Nanobody variants against a Cdc6 C-terminal domain-containing protein

Target sequence: MDAIKLKRYVIMELIEKKAGDMQNPKVAVPHSEIILNELRTLPIHSKLVLCACIRLFSKDSSAKVTPMNVFTEYKKLVAKYNVNWLSIGKVTEHIKELEMLGFLKCTYPRMGRHQIRYVLIPEPFEIPRYIEVLREDFGKV

Starting nanobody sequence: QVQLVESGGGLVQAGGSLRLSCAASGFTSNPRYMYWYRQAPGKEREWVAAIYKNSVRAEYADSVKGRFTISRDNAKNTVYLQMNSLKPEDTAVYYCYVYYDDDYWGQGTQVTVSA

Modelled complex:
């Protein structure tokens, strides 16, 4: 089991345990707090990829977002924070990992003969909370 | 310059209703998401509601579901919060919030619900 799948498995077990504890509210931990704590522990490049997605989605409400769009924005952030940048292939792996953890969702609509990957944030009401967590590392998202 | 200006707050008895407005200006395109938050004295600011640009999708905190309705008029670049069946626990300063290229907060509007 790779590290991301193990991490997701641990999160799902904690959520399931806390759902049982929700019948005893004195010990309950909100589901969203478990997910936000998981975000805090992600690698810096995963966090930068999520930052790139948030910036793209917040500014352009009509545009579809592709992994290439994410990569372009990611490079701006890496340069801003003086961090060594990853290849587009590695950035795409981080997109997949973020999707597995529930921070991103990919869709694959057909465009003529081609299948196009689009990236979205499935829980947009959580975006301001993601920003608060990401500020712990980066200051401004 | 981006501005968010809230209005519609006031004093109301429990069980009453208020409608808040947030007029947004200075954005080059419509923000994808607009939010209402609130902050009671001595407490942390908490999320209340969010609305997507198409005005069909809205999300609510559990404490306000069924009582509050968020809506959006994209032509006026204005978001609304209809608050019904108000409780003393709803007493707070209500803030409009947008993330666009930075965080933008309105000045807040006071809502006071008396028993």
């Amino acid at each position: 089991m790779d590290a991301i799948k193990l991490k997701r498995y641990v999160i799902m077990e904690l959520i399931e345990k806390k759902a049982g504890d929700m019948q005893n509210p004195k010990v309950a931990v909100p589901h969203s707090e478990i997910i936000l704590n998981e975000l805090r522990t992600l690698p810096i490049h995963s966090k930068l990829v999520l930052c790139a997605c948030i910036r793209l989605f917040s500014k352009d409400s009509s545009a579809k977002v592709t992994p290439m769009n994410v990569f372009t924005e990611y490079k701006k952030l890496v340069a801003k924070y003086n961090v060594n940048w990853l290849s587009i292939g590695k950035v795409t792996e981080h997109i997949k990992e973020l999707e597995m953890l529930g921070f991103l969702k990919c869709t694959y609509p057909r465009m003529g003969r081609h299948q196009i990957r689009y990236v979205l944030i499935p829980e947009p009401f959580e975006i301001p909370r993601y920003i608060e967590v990401l500020r712990e590392d980066f200051g401004k998202v | 310059q981006v501005q968010l200006v809230e209005s519609g707050g006031g004093l109301v008895q429990a069980g009453g209703s208020l409608r808040l407005s947030c007029a947004a200006s200075g954005f080059t395109s419509n923000p994808r998401y607009m939010y209402w938050y609130r902050q009671a004295p001595g407490k942390e600011r908490e999320w209340v509601a969010a609305i997507y640009k198409n005005s069909v999708r809205a999300e609510y905190a559990d404490s306000v579901k069924g009582r509050f309705t968020i809506s959006r008029d994209n032509a006026k670049n204005t978001v609304y919060l209809q608050m019904n069946s108000l409780k003393p626990e709803d007493t707070a300063v209500y803030y409009c919030y947008v993330y666009y290229d930075d965080d933008y907060w309105g000045q807040g509007t006071q809502v006071t619900v008396s028993a």

The site comprised two mainly helical stretches of the target, I54 to S61 and P124 to R135, along with K140 and V141 at its C-terminus. It offered hydrophobic side chains, such as F57, F125 and I131, beside basic ones, such as R55, K59 and R135. Nanobody residues are numbered sequentially along the chain.

All structures and binding changes came from a model's prediction of each interface, and none was measured. Each variant was built on and compared with the reference, the best design up to that point.

1. Y99K, in CDR3, gave a large predicted loss. The tyrosine had lain against the target's I54, R55, S58 and I131 and hydrogen-bonded to the backbone of V141. With lysine, the complex could not be modelled reliably. A flexible, charged chain was probably a poor substitute for a broad ring in this partly hydrophobic spot.

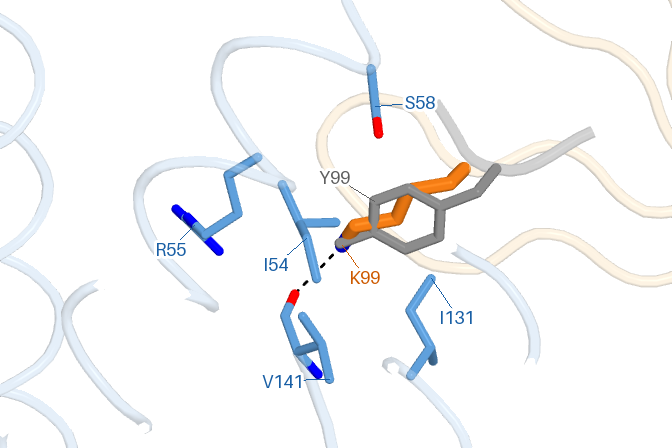
Y99K near the target's I54, R55, S58, I131 and V141, with the old side chain gray, the new one orange and target residues blue. Each close-up shows one of several predicted models, with close polar atoms joined by dashes; some don't hold up in repeat predictions, and the text doesn't count them.

2. R57S, in CDR2, brought a predicted loss. The nanobody's arginine had made no consistent contact with the target, yet the serine variant had no dependable placement. The contacts did not explain this result.

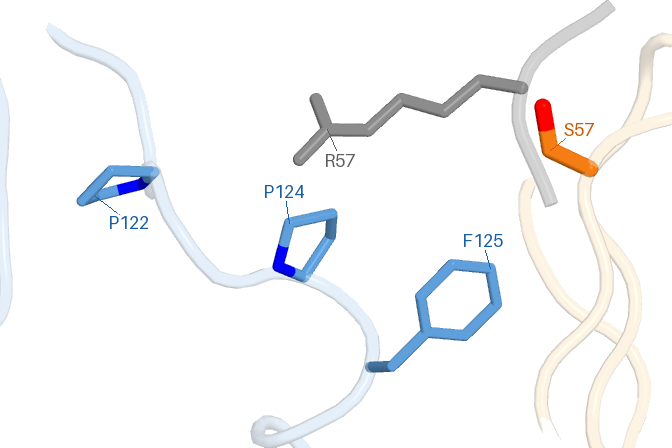
R57S with the target's P122, P124 and F125.

3. Y33S with Y99E produced a large predicted loss. Y33, in CDR1, had rested on the target's P124 and I127, while Y99 had reached I54, I131 and their neighbours. Both rings were gone, and the binding mode became uncertain. Lost packing was a likely cause, though neither swap could be blamed individually.

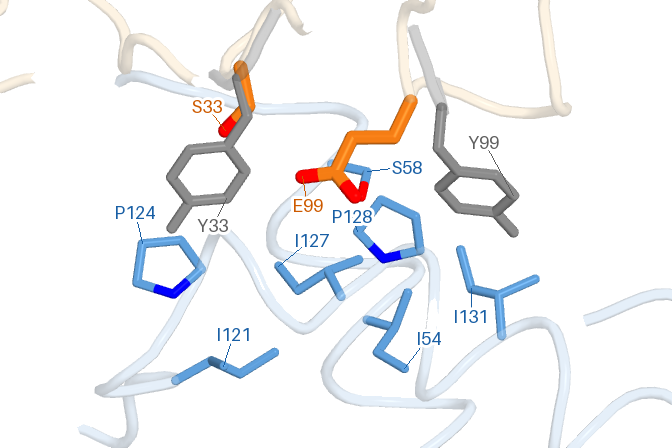
Y99E and Y33S laid onto the reference pose, with target residues including I54, P124, I127 and I131.

4. For P31V with Y99G, the predicted loss was again large. P31, in CDR1, had only grazed the target's S58, whereas glycine at 99 removed a side chain with extensive contacts. No trustworthy arrangement emerged. Y99G seemed the likelier cause, but the swaps were not separated.

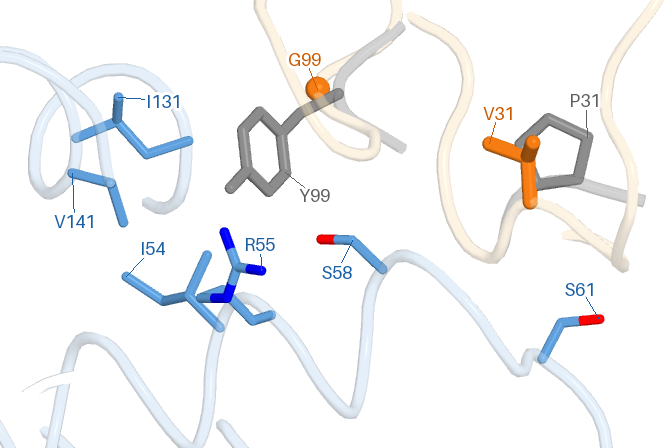
Y99G and P31V laid onto the reference pose, with target residues including I54, S58, S61 and I131.

5. K53E with D103S gave a predicted gain and became the reference. In CDR2, residue 53 brushed the target's S61 both before and after. In CDR3, D103 had formed a salt bridge with the target's R135, while serine only skimmed I131 and R135. That bridge was evidently dispensable in this pairing. Glutamate may have suited the basic site better than lysine, but the contacts showed no clear source for the gain, and neither swap was tested alone.

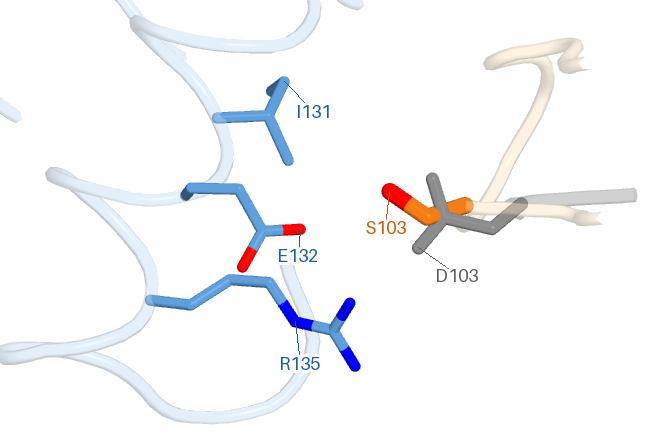
D103S with the target's I131, E132 and R135.

6. Y35N with D102E led to a large predicted loss. Y35, in CDR1, had hydrogen-bonded to the backbone of the target's P124 and packed against F125 and P128. D102, in CDR3, had only light contact with R135, K140 and V141 in the reference. The variant could not be positioned with confidence. Losing the ring at 35 was the more plausible explanation, since D102E kept its charge.

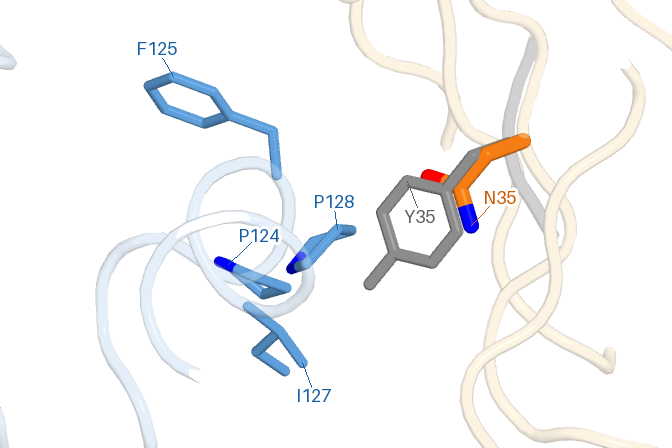
Y35N laid onto the reference pose, with the target's P124, F125, I127 and P128.

7. D101Q, in CDR3, left predicted binding essentially unchanged and was not kept. The residue's backbone hydrogen bond to the target's R55 persisted and was joined by one to S58. Elsewhere, the nanobody's R32 gave up its contacts with S58 and bonded to the backbone of A63, Y100 picked up S58, and Y99 lost R55. Because residue 101 bonded through its backbone, its side chain may have mattered little.

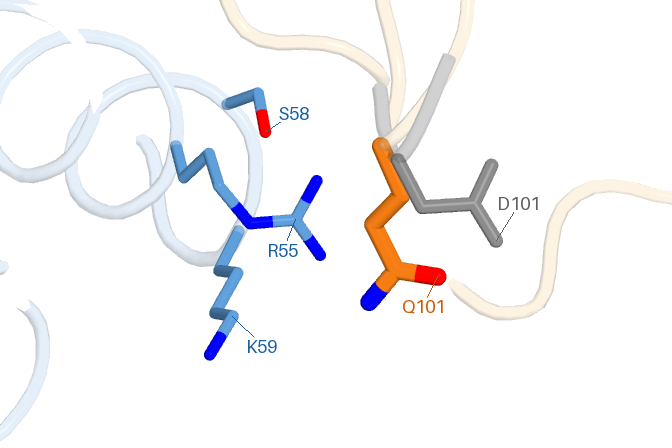
D101Q with the target's R55, S58 and K59.

8. S29N, in CDR1, was neutral in the prediction, so the reference stood. Serine had no regular partner on the target, and asparagine just reached K59. Such a marginal touch apparently added little.

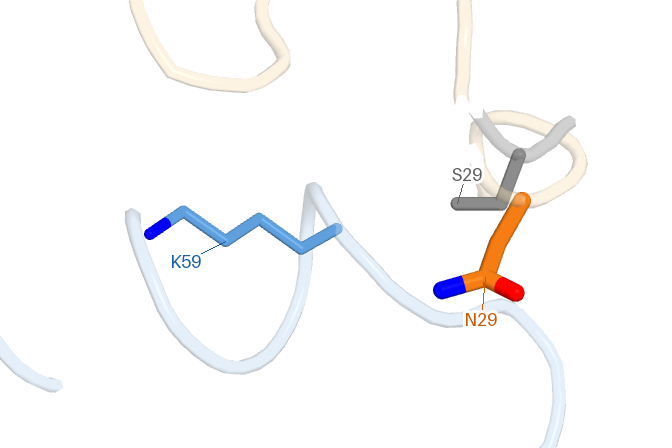
S29N with the target's K59.

9. A large predicted loss followed S29A with Y35H. S29 had made no lasting contact, while Y35 had engaged the target's P124, F125 and P128. The variant's orientation was unresolved. Histidine is aromatic but shorter and more polar than tyrosine, and perhaps could not supply the same packing and hydrogen bond, although its effect was not isolated.

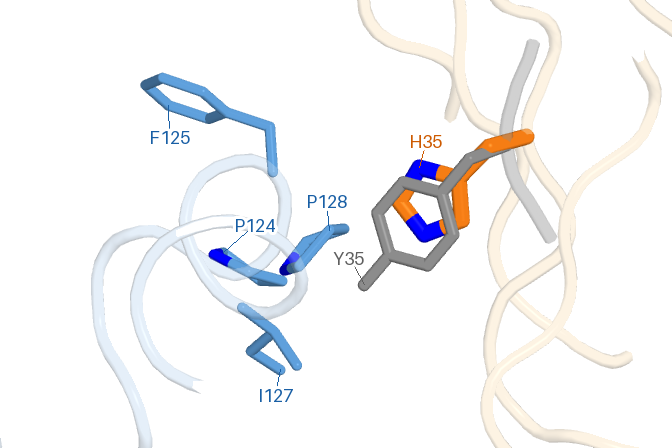
Y35H with the target's P124, F125, I127 and P128.

10. Y35V on its own caused a large predicted loss. No reliable complex replaced the one in which tyrosine had met the target's P124, F125 and P128. Valine is hydrophobic, but it is much shorter and has no hydroxyl, so it probably offered neither the reach nor the bond to the P124 backbone.

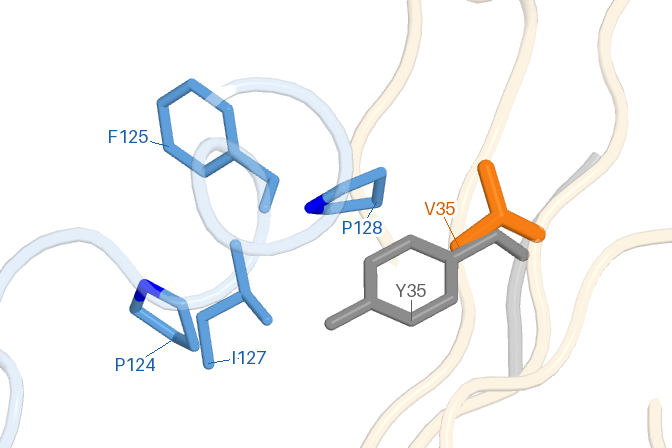
Y35V with the target's P124, F125, I127 and P128.

11. Y35K with Y99N resulted in a large predicted loss. The tyrosines had covered the target around F125 and around I54 and I131, respectively, and the variant had no convincing fit. Lysine and asparagine can both donate hydrogen bonds, but presumably could not replace the rings' flat packing surfaces.

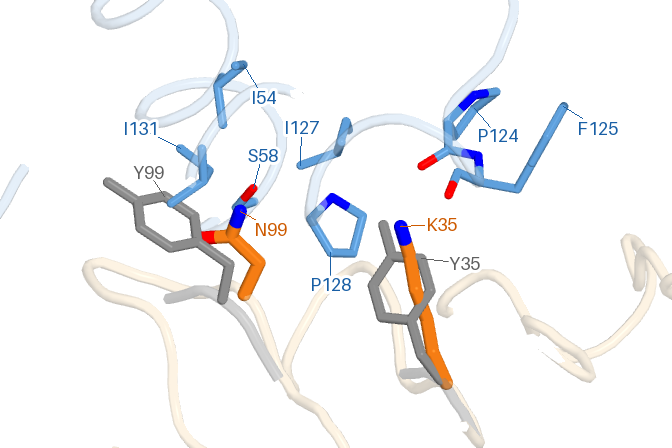
Y99N and Y35K laid onto the reference pose, with target residues including I54, P124, F125 and I131.

12. Y33H came out as a predicted loss. In the reference, tyrosine had spanned the target's F57, S58, P124 and I127, whereas histidine retained only F57. The nanobody's E53 gained a hydrogen bond to S61, but R32 lost its backbone bond to S58 and Y100 left K59. The smaller, more polar ring seemed unable to bridge the two stretches of the site.

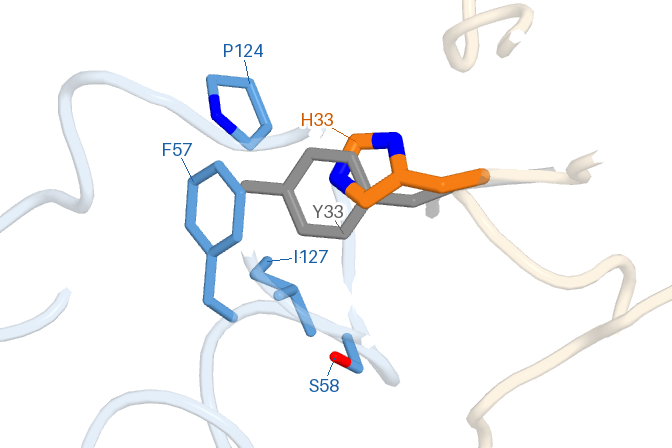
Y33H with the target's F57, S58, P124 and I127.

13. With Y35I, the prediction showed a large loss. Tyrosine's contacts with the target's P124, F125 and P128 gave way to an uncertain placement. Isoleucine added bulk over valine without changing the outcome, suggesting that the position needed tyrosine's shape, its hydroxyl, or both.

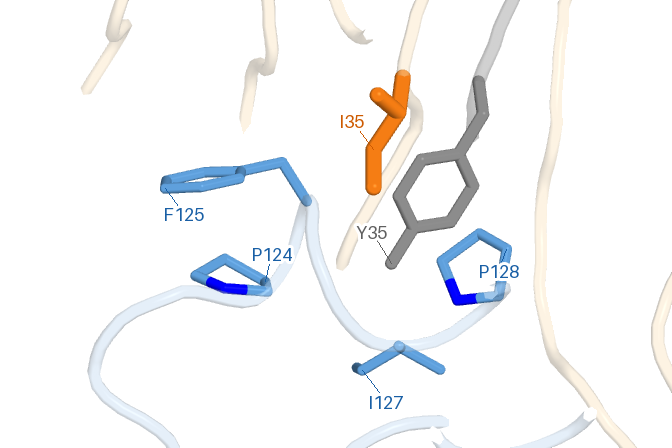
Y35I with the target's P124, F125, I127 and P128.

14. Y99L incurred a large predicted loss, with no well-defined complex. Leucine could in principle pack against the target's I54 and I131, but it is shorter than tyrosine and its side chain cannot hydrogen-bond to V141. Together with the other swaps here, this implied that hydrophobicity alone was insufficient.

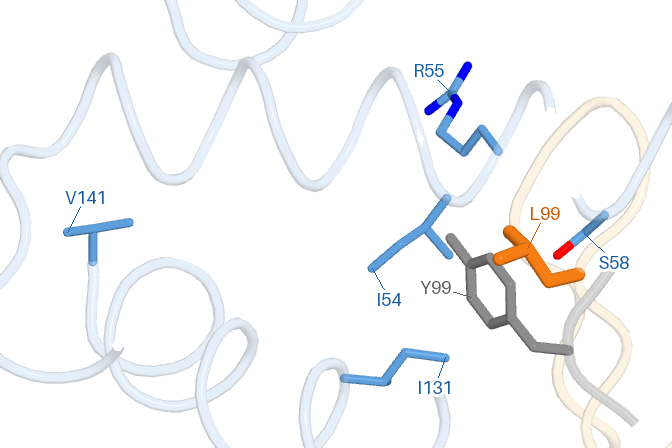
Y99L with the target's I54, R55, S58, I131 and V141.

15. Y33F yielded a predicted gain and became the reference. Phenylalanine preserved tyrosine's packing against the target's F57, S58, P124 and I127, and the nanobody's R32 gained a hydrogen bond to the backbone of F57. The hydroxyl had shown no hydrogen bond to the target, so a fully nonpolar ring may have better suited this largely hydrophobic patch. The losses with histidine and the serine-containing pair fitted that reading.

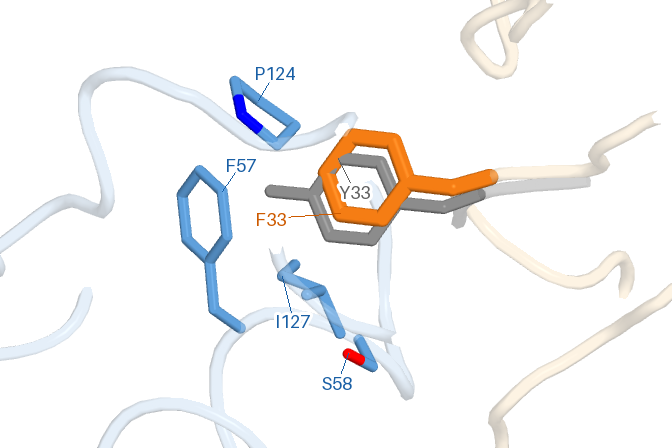
Y33F with the target's F57, S58, P124 and I127.

16. Y52N, in CDR2, delivered a predicted gain and was kept. Tyrosine had leaned on the target's P124, while asparagine lay against F125. The nanobody's F33, R57 and E59 also gained contact with F125. Meanwhile, framework residues W47 and Y37 lost F125 and P128, respectively, and R32 lost its backbone bond to S58. The smaller side chain may have let CDR2 settle more closely around F125.

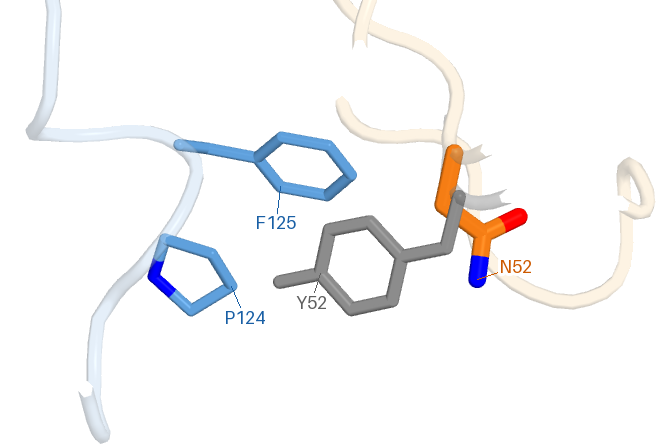
Y52N with the target's P124 and F125.

The best design combined Y33F, Y52N, K53E and D103S. It showed a large predicted gain over the start, with moderate confidence in the modelled interface.

Final nanobody sequence: QVQLVESGGGLVQAGGSLRLSCAASGFTSNPRFMYWYRQAPGKEREWVAAINENSVRAEYADSVKGRFTISRDNAKNTVYLQMNSLKPEDTAVYYCYVYYDDSYWGQGTQVTVSA

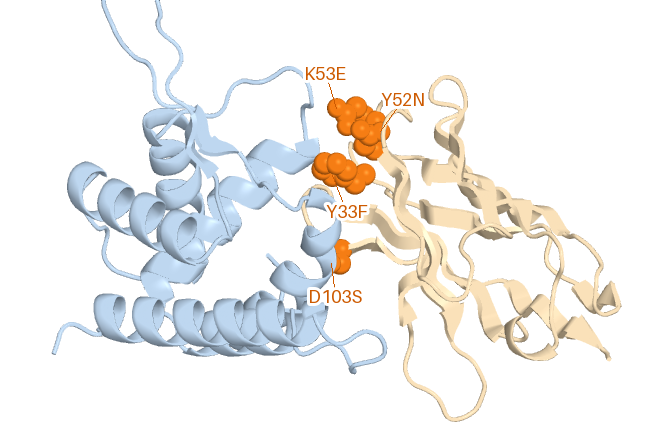
The final complex, with the target pale blue, the nanobody pale orange and side chains that differ from the start as orange spheres.

For this target, the predictions favored tyrosine at nanobody positions 35 and 99, each combining ring packing with a hydrogen bond to the target's backbone. Y35 served P124, F125 and P128, while Y99 served the patch around I54, I131 and V141. Every variant replacing either gave a large predicted loss, so the aliphatic, polar and charged substitutes tried there are best avoided. Phenylalanine at either position was untested.

Position 33 favored a large nonpolar ring over histidine, and 52 favored asparagine over tyrosine beside the target's F125. The nanobody's R57 was worth retaining, and E53 and S103 were supported only as a pair. In the final model, the nanobody's R32 bonded to the target's F57 backbone and D102 formed a salt bridge with R135, though neither was tested alone. Positions 29 and 101 tolerated a polar swap with no predicted benefit.